The starting design is a nanobody modelled against a mostly helical patch of a dehydrogenase from Zooshikella. The structures and binding effects described here are all predictions, and none has been measured.

Target sequence: MTDLQLPEQLQRLLNRIEHVKQCLAQQQTLFSNSDQYTAWLSRLDELKQALSDQTPDALFLGQEIISQLITYYPQLTPLLPRDLLWLLGGDCLHFMPDEEIQKFQMLEEQRFAAQDAKASFDWDDEVSKLQPTQVPTSPSDYH

Starting nanobody: EVQLVESGGGVVQPGGSLRLSCVASRIFYYLLEVAWYRQTPGNQRDWLATIKHGGDTEYADSVKGRFTVSRDNAKNTVYLQMNSLRPEDTALYYCRDLFTGYWGQGTLVTVSS

Structure prediction before any mutation:
Amino acid sequence: MTDLQLPEQLQRLLNRIEHVKQCLAQQQTLFSNSDQYTAWLSRLDELKQALSDQTPDALFLGQEIISQLITYYPQLTPLLPRDLLWLLGGDCLHFMPDEEIQKFQMLEEQRFAAQDAKASFDWDDEVSKLQPTQVPTSPSDYH
Amino acid sequence: EVQLVESGGGVVQPGGSLRLSCVASRIFYYLLEVAWYRQTPGNQRDWLATIKHGGDTEYADSVKGRFTVSRDNAKNTVYLQMNSLRPEDTALYYCRDLFTGYWGQGTLVTVSS
């Protein structure tokens, strides 16, 4: 019931933070020891709680945690969900090209308009289209 | 729908200072490239300064050295610090998101003794 009352994009943030935890579990060799790994998981759980409680500083906390994580372990940057960085905003946007940020802002305008019109909008499907498989328009367009 | 909101305008004496702020009304809208303009009655809006997402700035000659544009990305806020204000700086001040083209409704600055 609590998740049904959270704004859609906050629910998505919670899901993306869980994906970050899964990325860390698969990349444990990045950490000097298990205490360091466990400390990062604890910070991510604190963030999930702050987002769930909708505390005023939850987004700032997320910006801090995720930007520090990428700064300390830059190998993680391409492994993290791109919409996570955009949803957090702030210093996380430093890791995104301006045109990528603009694409997400256009998607959010579309999602918000669909929500206001009580129409469906599949965010995950639309995000997948931002990085389409390369499809040549014609064989002659290649160099 | 997103609304840009300017604040910080008011009445000051010549030589005084004001800091204007520009924010978005919705939390999932980020200010990337923002410019400040001002307008006096009967005139076109004059460009004053621009700040890019990465922090690069550009200024109109009329305000260079007196005005400073800055940003705080954590707060999604752009500022215009106005120093050494003169009576001719009296105007309605607007921010504009140059990517989307949205304008704010403006904040009034009056410089008078």

Numbering runs sequentially along each chain, without an antibody scheme. The nanobody leans mainly on CDR1, where Phe28 and Tyr30 meet the target around Trp86 and Leu87. His53 in CDR2 touches target Leu93, and Phe99 in CDR3 rests against target Gln102. Each variant is built on the incumbent, the best design so far, and compared with it.

## Variant 1: Y29Q/Y30L

In CDR1, Tyr29 grazes target Gln105 and Glu109. Its neighbour Tyr30 hydrogen-bonds to the target backbone at Trp86 and Leu87 and lies against Trp86, Gly89, Leu93 and Gln105. The variant ranks far worse and has no dependable placement. Leucine lacks both the ring and the hydroxyl of tyrosine, a plausible cost, though either mutation could be responsible.

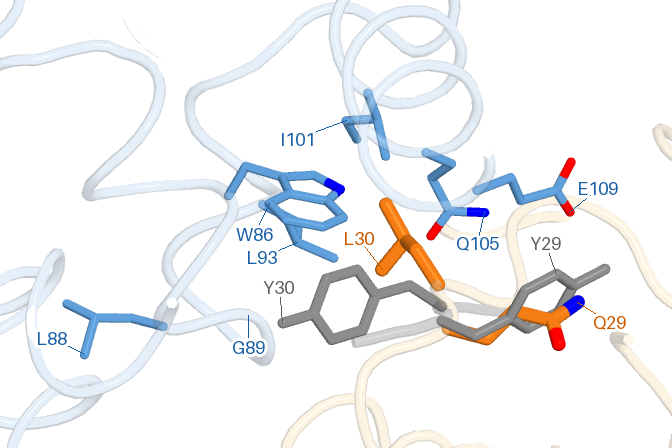
Y29Q/Y30L overlaid on the incumbent's pose, with old side chains gray, new ones orange, and target residues including Trp86, Leu93 and Gln105 blue. The close-ups each come from a single predicted structure, whose polar contacts are dashed; a bond that most other predictions lack is treated as absent in the text.

## Variant 2: Y30D/L32I

Tyr30 leaves its place by target Trp86 again, and Leu32, which touches target Ile101, becomes isoleucine. Predicted binding is sharply reduced, and the pose is uncertain. A short, negative aspartate probably suits neither the greasy side chains nor the backbone carbonyls here.

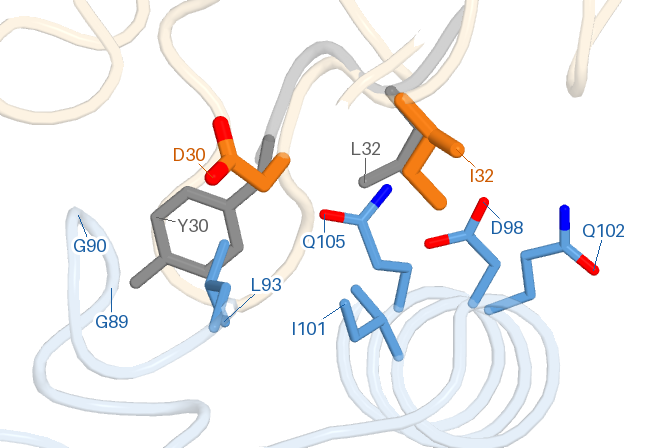
Y30D/L32I overlaid on the incumbent's pose, near target Leu93, Ile101 and Gln105.

## Variant 3: F28S/Y102G

Phe28 contacts target Gln9, Trp86, Leu87 and Glu108, while Tyr102 in CDR3 only brushes target Glu109. The calculation strongly disfavors the pair and finds no reliable pose. Losing the hydrophobic bulk of Phe28 is a likely cause, although glycine may also loosen CDR3.

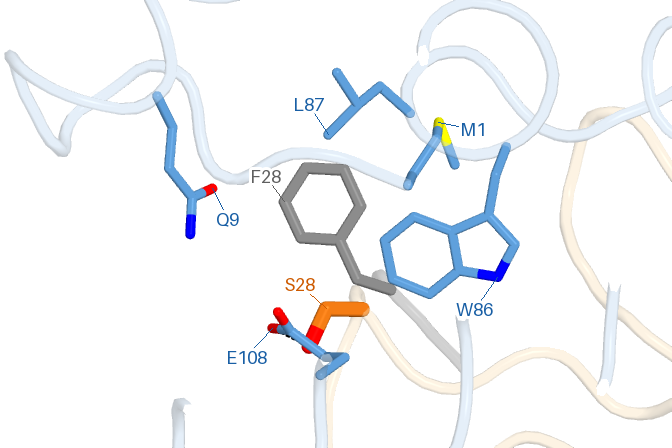
F28S beside target Gln9, Trp86, Leu87 and Glu108.

## Variant 4: R26T/Y30Q

Arg26 in CDR1 lies against target Phe112, and Tyr30 against the Trp86 patch. Replacing both is predicted to weaken binding greatly, leaving the new contacts unclear. Glutamine can form hydrogen bonds but offers less nonpolar surface, and threonine may fall short of Phe112.

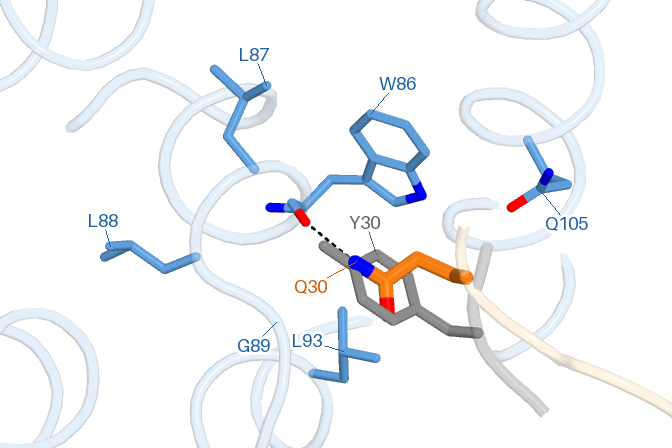
Y30Q with target Trp86, Leu87, Leu93 and Gln105.

## Variant 5: F28N/Y30M

These mutations replace both aromatic residues that meet target Trp86 and Leu87. The variant ranks far worse and cannot be placed with confidence. Polar asparagine and flexible methionine probably cover this patch poorly.

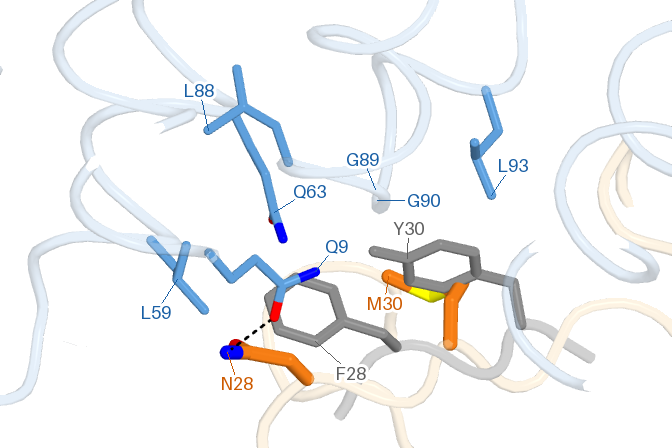
F28N/Y30M with target residues including Gln9, Gly89 and Leu93.

## Variant 6: Y29L/H53N

Tyr29 has only glancing contact with target Gln105 and Glu109, and His53 touches target Leu93. Predicted binding drops steeply, with no trustworthy pose. Such modest contacts do not readily explain so large a loss.

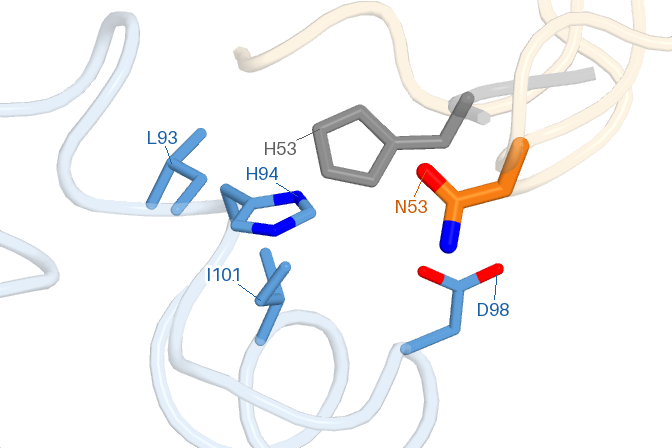
H53N overlaid on the incumbent's pose, near target Leu93, His94, Asp98 and Ile101.

## Variant 7: R26S/L32V

Arg26 and Leu32 flank the core of CDR1, touching target Phe112 and Ile101 respectively. The change is strongly disfavored by the calculation, and the nanobody's position is unresolved. Both new side chains are shorter and may no longer reach their partners.

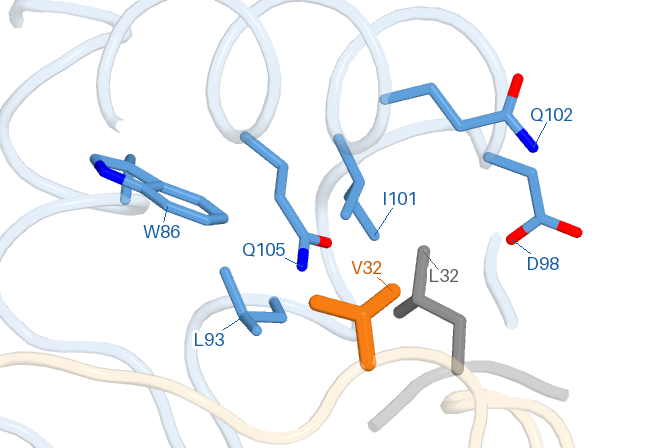
L32V near target Asp98, Ile101, Gln102 and Gln105.

## Variant 8: Y30K/H53R

Tyr30, bonded to the target backbone, and His53, beside target Leu93, both become long, positive residues. Predicted binding is improved, and this variant becomes the incumbent.

Lys30 keeps the hydrogen bonds to the backbone of target Trp86 and Leu87, though it loses Leu93. Arg53 forms a salt bridge with target Asp98 and leans on Ile101. Elsewhere, Tyr102 gains a hydrogen bond to target Glu109, while Phe28 loses touch with target Trp86 and Glu108. The new charge pair may outweigh the lost packing, but neither mutation is tested alone.

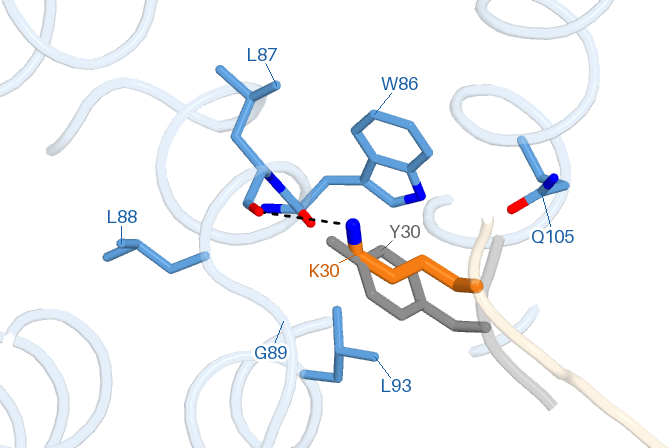
Y30K with target Trp86, Leu87, Gly89 and Gln105.

## Variant 9: L32Y/Y102F

In the new incumbent, Leu32 touches target Gln105 and Tyr102 hydrogen-bonds to target Glu109. The mutations are predicted to diminish binding greatly, and no clear pose emerges. Phenylalanine lacks the hydroxyl for that bond, and tyrosine may be too bulky at position 32.

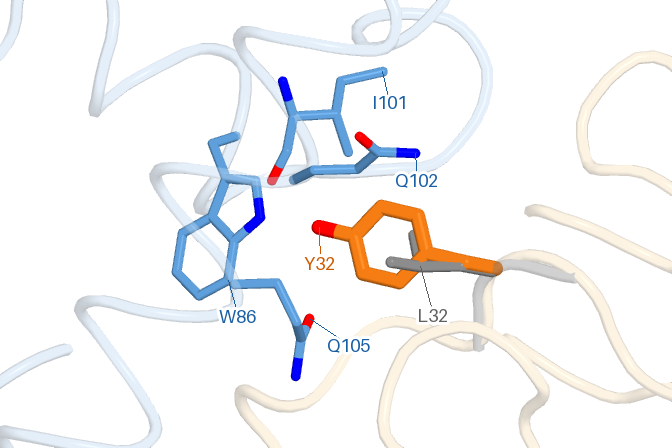
L32Y overlaid on the incumbent's pose, near target Trp86, Ile101, Gln102 and Gln105.

## Variant 10: K30Y/T100S

Lys30, which reaches the target backbone at Trp86 and Leu87, reverts to tyrosine. Thr100 in CDR3, which skims target Gln105, becomes serine. The variant ranks better and is carried forward.

The pose shifts, and Tyr30 hydrogen-bonds to the backbone of target Trp86 while adding packing against Leu93, Ile101 and Gln105. Ser100 only grazes target Gln102. The ring's broader coverage seems the likelier reason, though serine could contribute through loop shape.

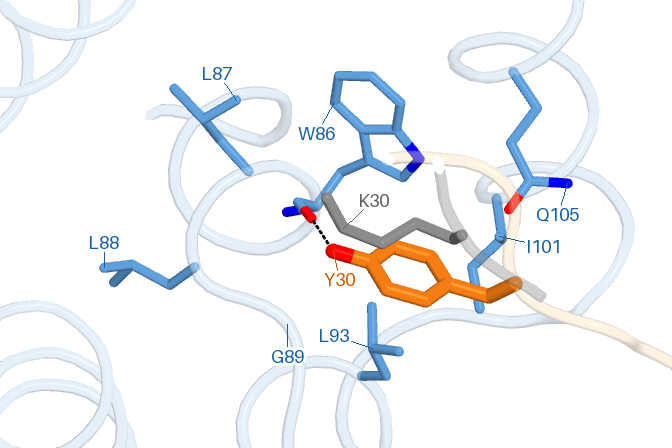
K30Y among target Trp86, Leu93, Ile101 and Gln105.

## Variant 11: F28L/Y102K

Phe28 now contacts target Gln9, Trp86 and Leu87, and Tyr102 still hydrogen-bonds to target Glu109. The pair is predicted to strengthen binding, giving a new incumbent.

Leu28 keeps hold of target Trp86 and Leu87, suggesting that a nonpolar side chain suffices without a ring. Lys102 makes a salt bridge with Glu109. That charge match may drive the gain, but the two effects cannot be separated.

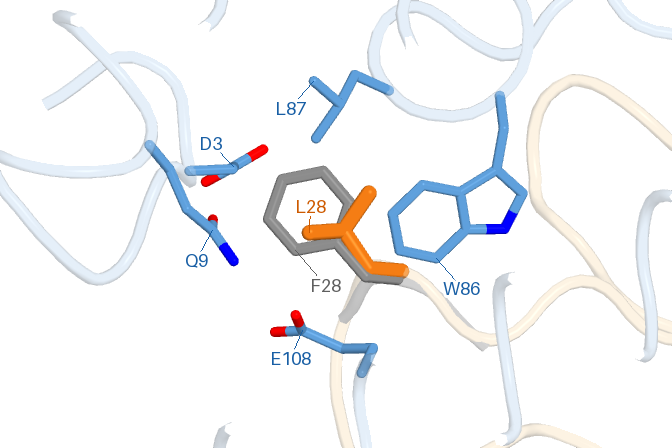
F28L with target Gln9, Trp86 and Leu87.

## Variant 12: Y30K/G54N

Tyr30 spans the target from Trp86 to Gln105, whereas Gly54 in CDR2 has no lasting target contact. The variant ranks far worse. Yet Lys30 touches the same residues and adds a hydrogen bond to the backbone of target Leu87, and Asn54 finds no steady partner. The contacts do not explain the drop. Burying a charge or losing glycine's flexibility beside Arg53 might.

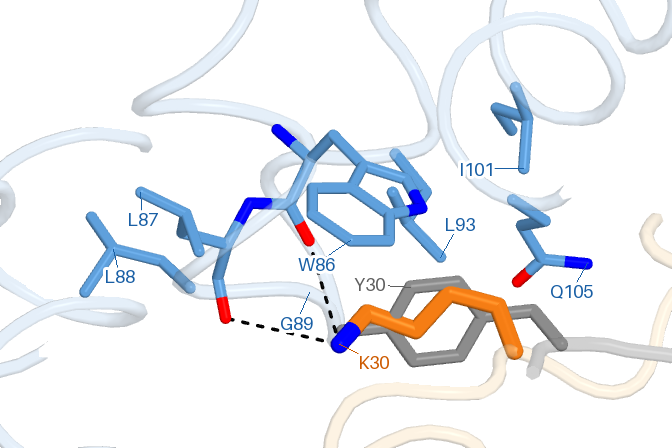
Y30K among target Trp86, Leu87, Leu93 and Ile101.

## Variant 13: L28F/Y30K

Leu28 and Tyr30 both sit against target Trp86, with Leu28 also touching Leu87. Predicted binding is reduced. Phe28 finds no new partners, and Lys30 keeps the packing but lacks the hydrogen bond to the Trp86 backbone, which may account for part of the loss.

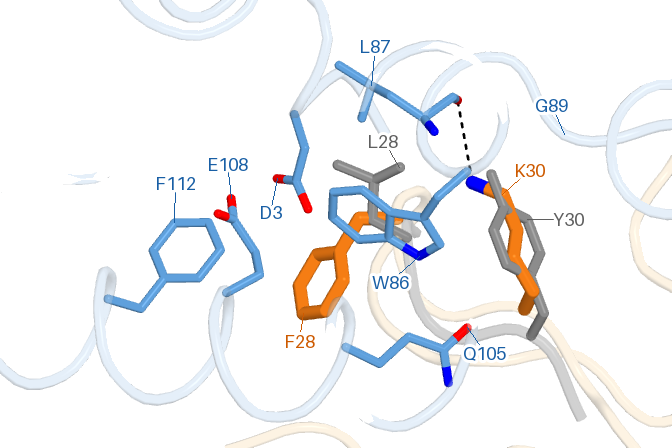
L28F/Y30K near target Trp86, Leu87, Gly89 and Gln105.

## Variant 14: L28F/F99L

Leu28 covers target Trp86 and Leu87, while Phe99 lies across target Asp98, Glu99 and Gln102. The swap is disfavored by the calculation. Phe28 adds contact with target Gln9 and Glu108, but Leu99 retains only Asp98. The smaller footprint of CDR3 may cost more than CDR1 gains.

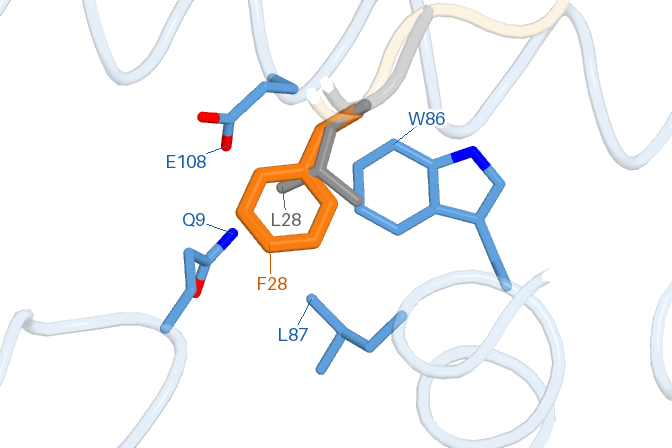
L28F beside target Gln9, Trp86, Leu87 and Glu108.

## Variant 15: Y30K/F99L

This variant removes the Tyr30 ring beside target Trp86 and the Phe99 ring beside target Gln102. It is predicted to weaken binding severely, and its placement is unreliable. Giving up both broad surfaces may leave too little to orient the nanobody.

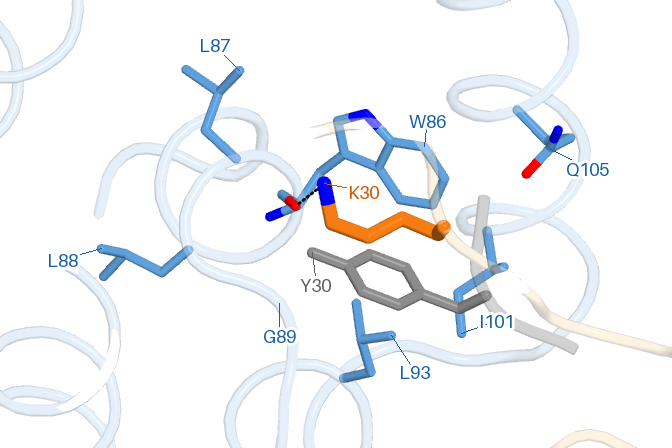
Y30K with target Trp86, Gly89, Leu93 and Gln105.

## The resulting design

Variant 11 is the best overall. It carries F28L/H53R/T100S/Y102K, ranks far better than the start and has a confidently predicted interface.

Final sequence: EVQLVESGGGVVQPGGSLRLSCVASRILYYLLEVAWYRQTPGNQRDWLATIKRGGDTEYADSVKGRFTVSRDNAKNTVYLQMNSLRPEDTALYYCRDLFSGKWGQGTLVTVSS

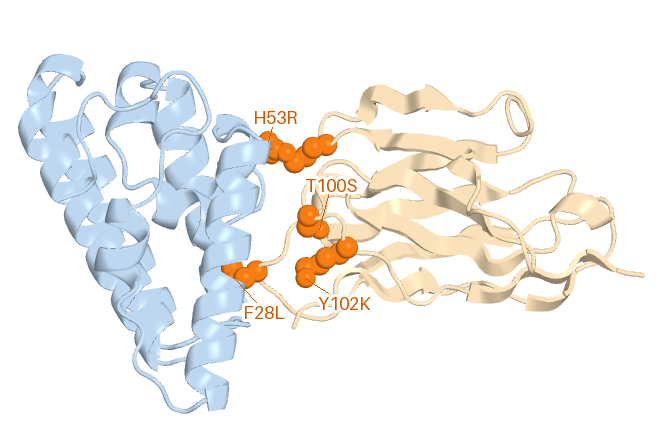
The final complex, with the target pale blue, the nanobody pale orange and the side chains of F28L/H53R/T100S/Y102K as orange spheres.

## What this target wants

The predictions favor a largely nonpolar centre flanked by positive charges. On the nanobody, Leu28 covers target Trp86 and Leu87. Tyr30 combines broad packing with a hydrogen bond to the backbone of target Trp86, and its own backbone bonds to target Gln105. Leu32 and the Phe99 ring lie along the target helix from Asp98 to Gln102, while the long Arg26 reaches target Phe112.

On one flank, Arg53 pairs with target Asp98 and hydrogen-bonds to the backbone of Leu93 and Met96. On the other, Lys102 pairs with target Glu109.

Because the mutations come in pairs, lessons about single positions remain inferences. The predictions discourage small polar residues at binder position 28, shorter side chains at 26, and replacing Tyr29, Leu32 or Phe99. At position 30, lysine appears in one improved variant but several poorer ones, and every other replacement appears only in far worse variants, so tyrosine is the best-supported choice.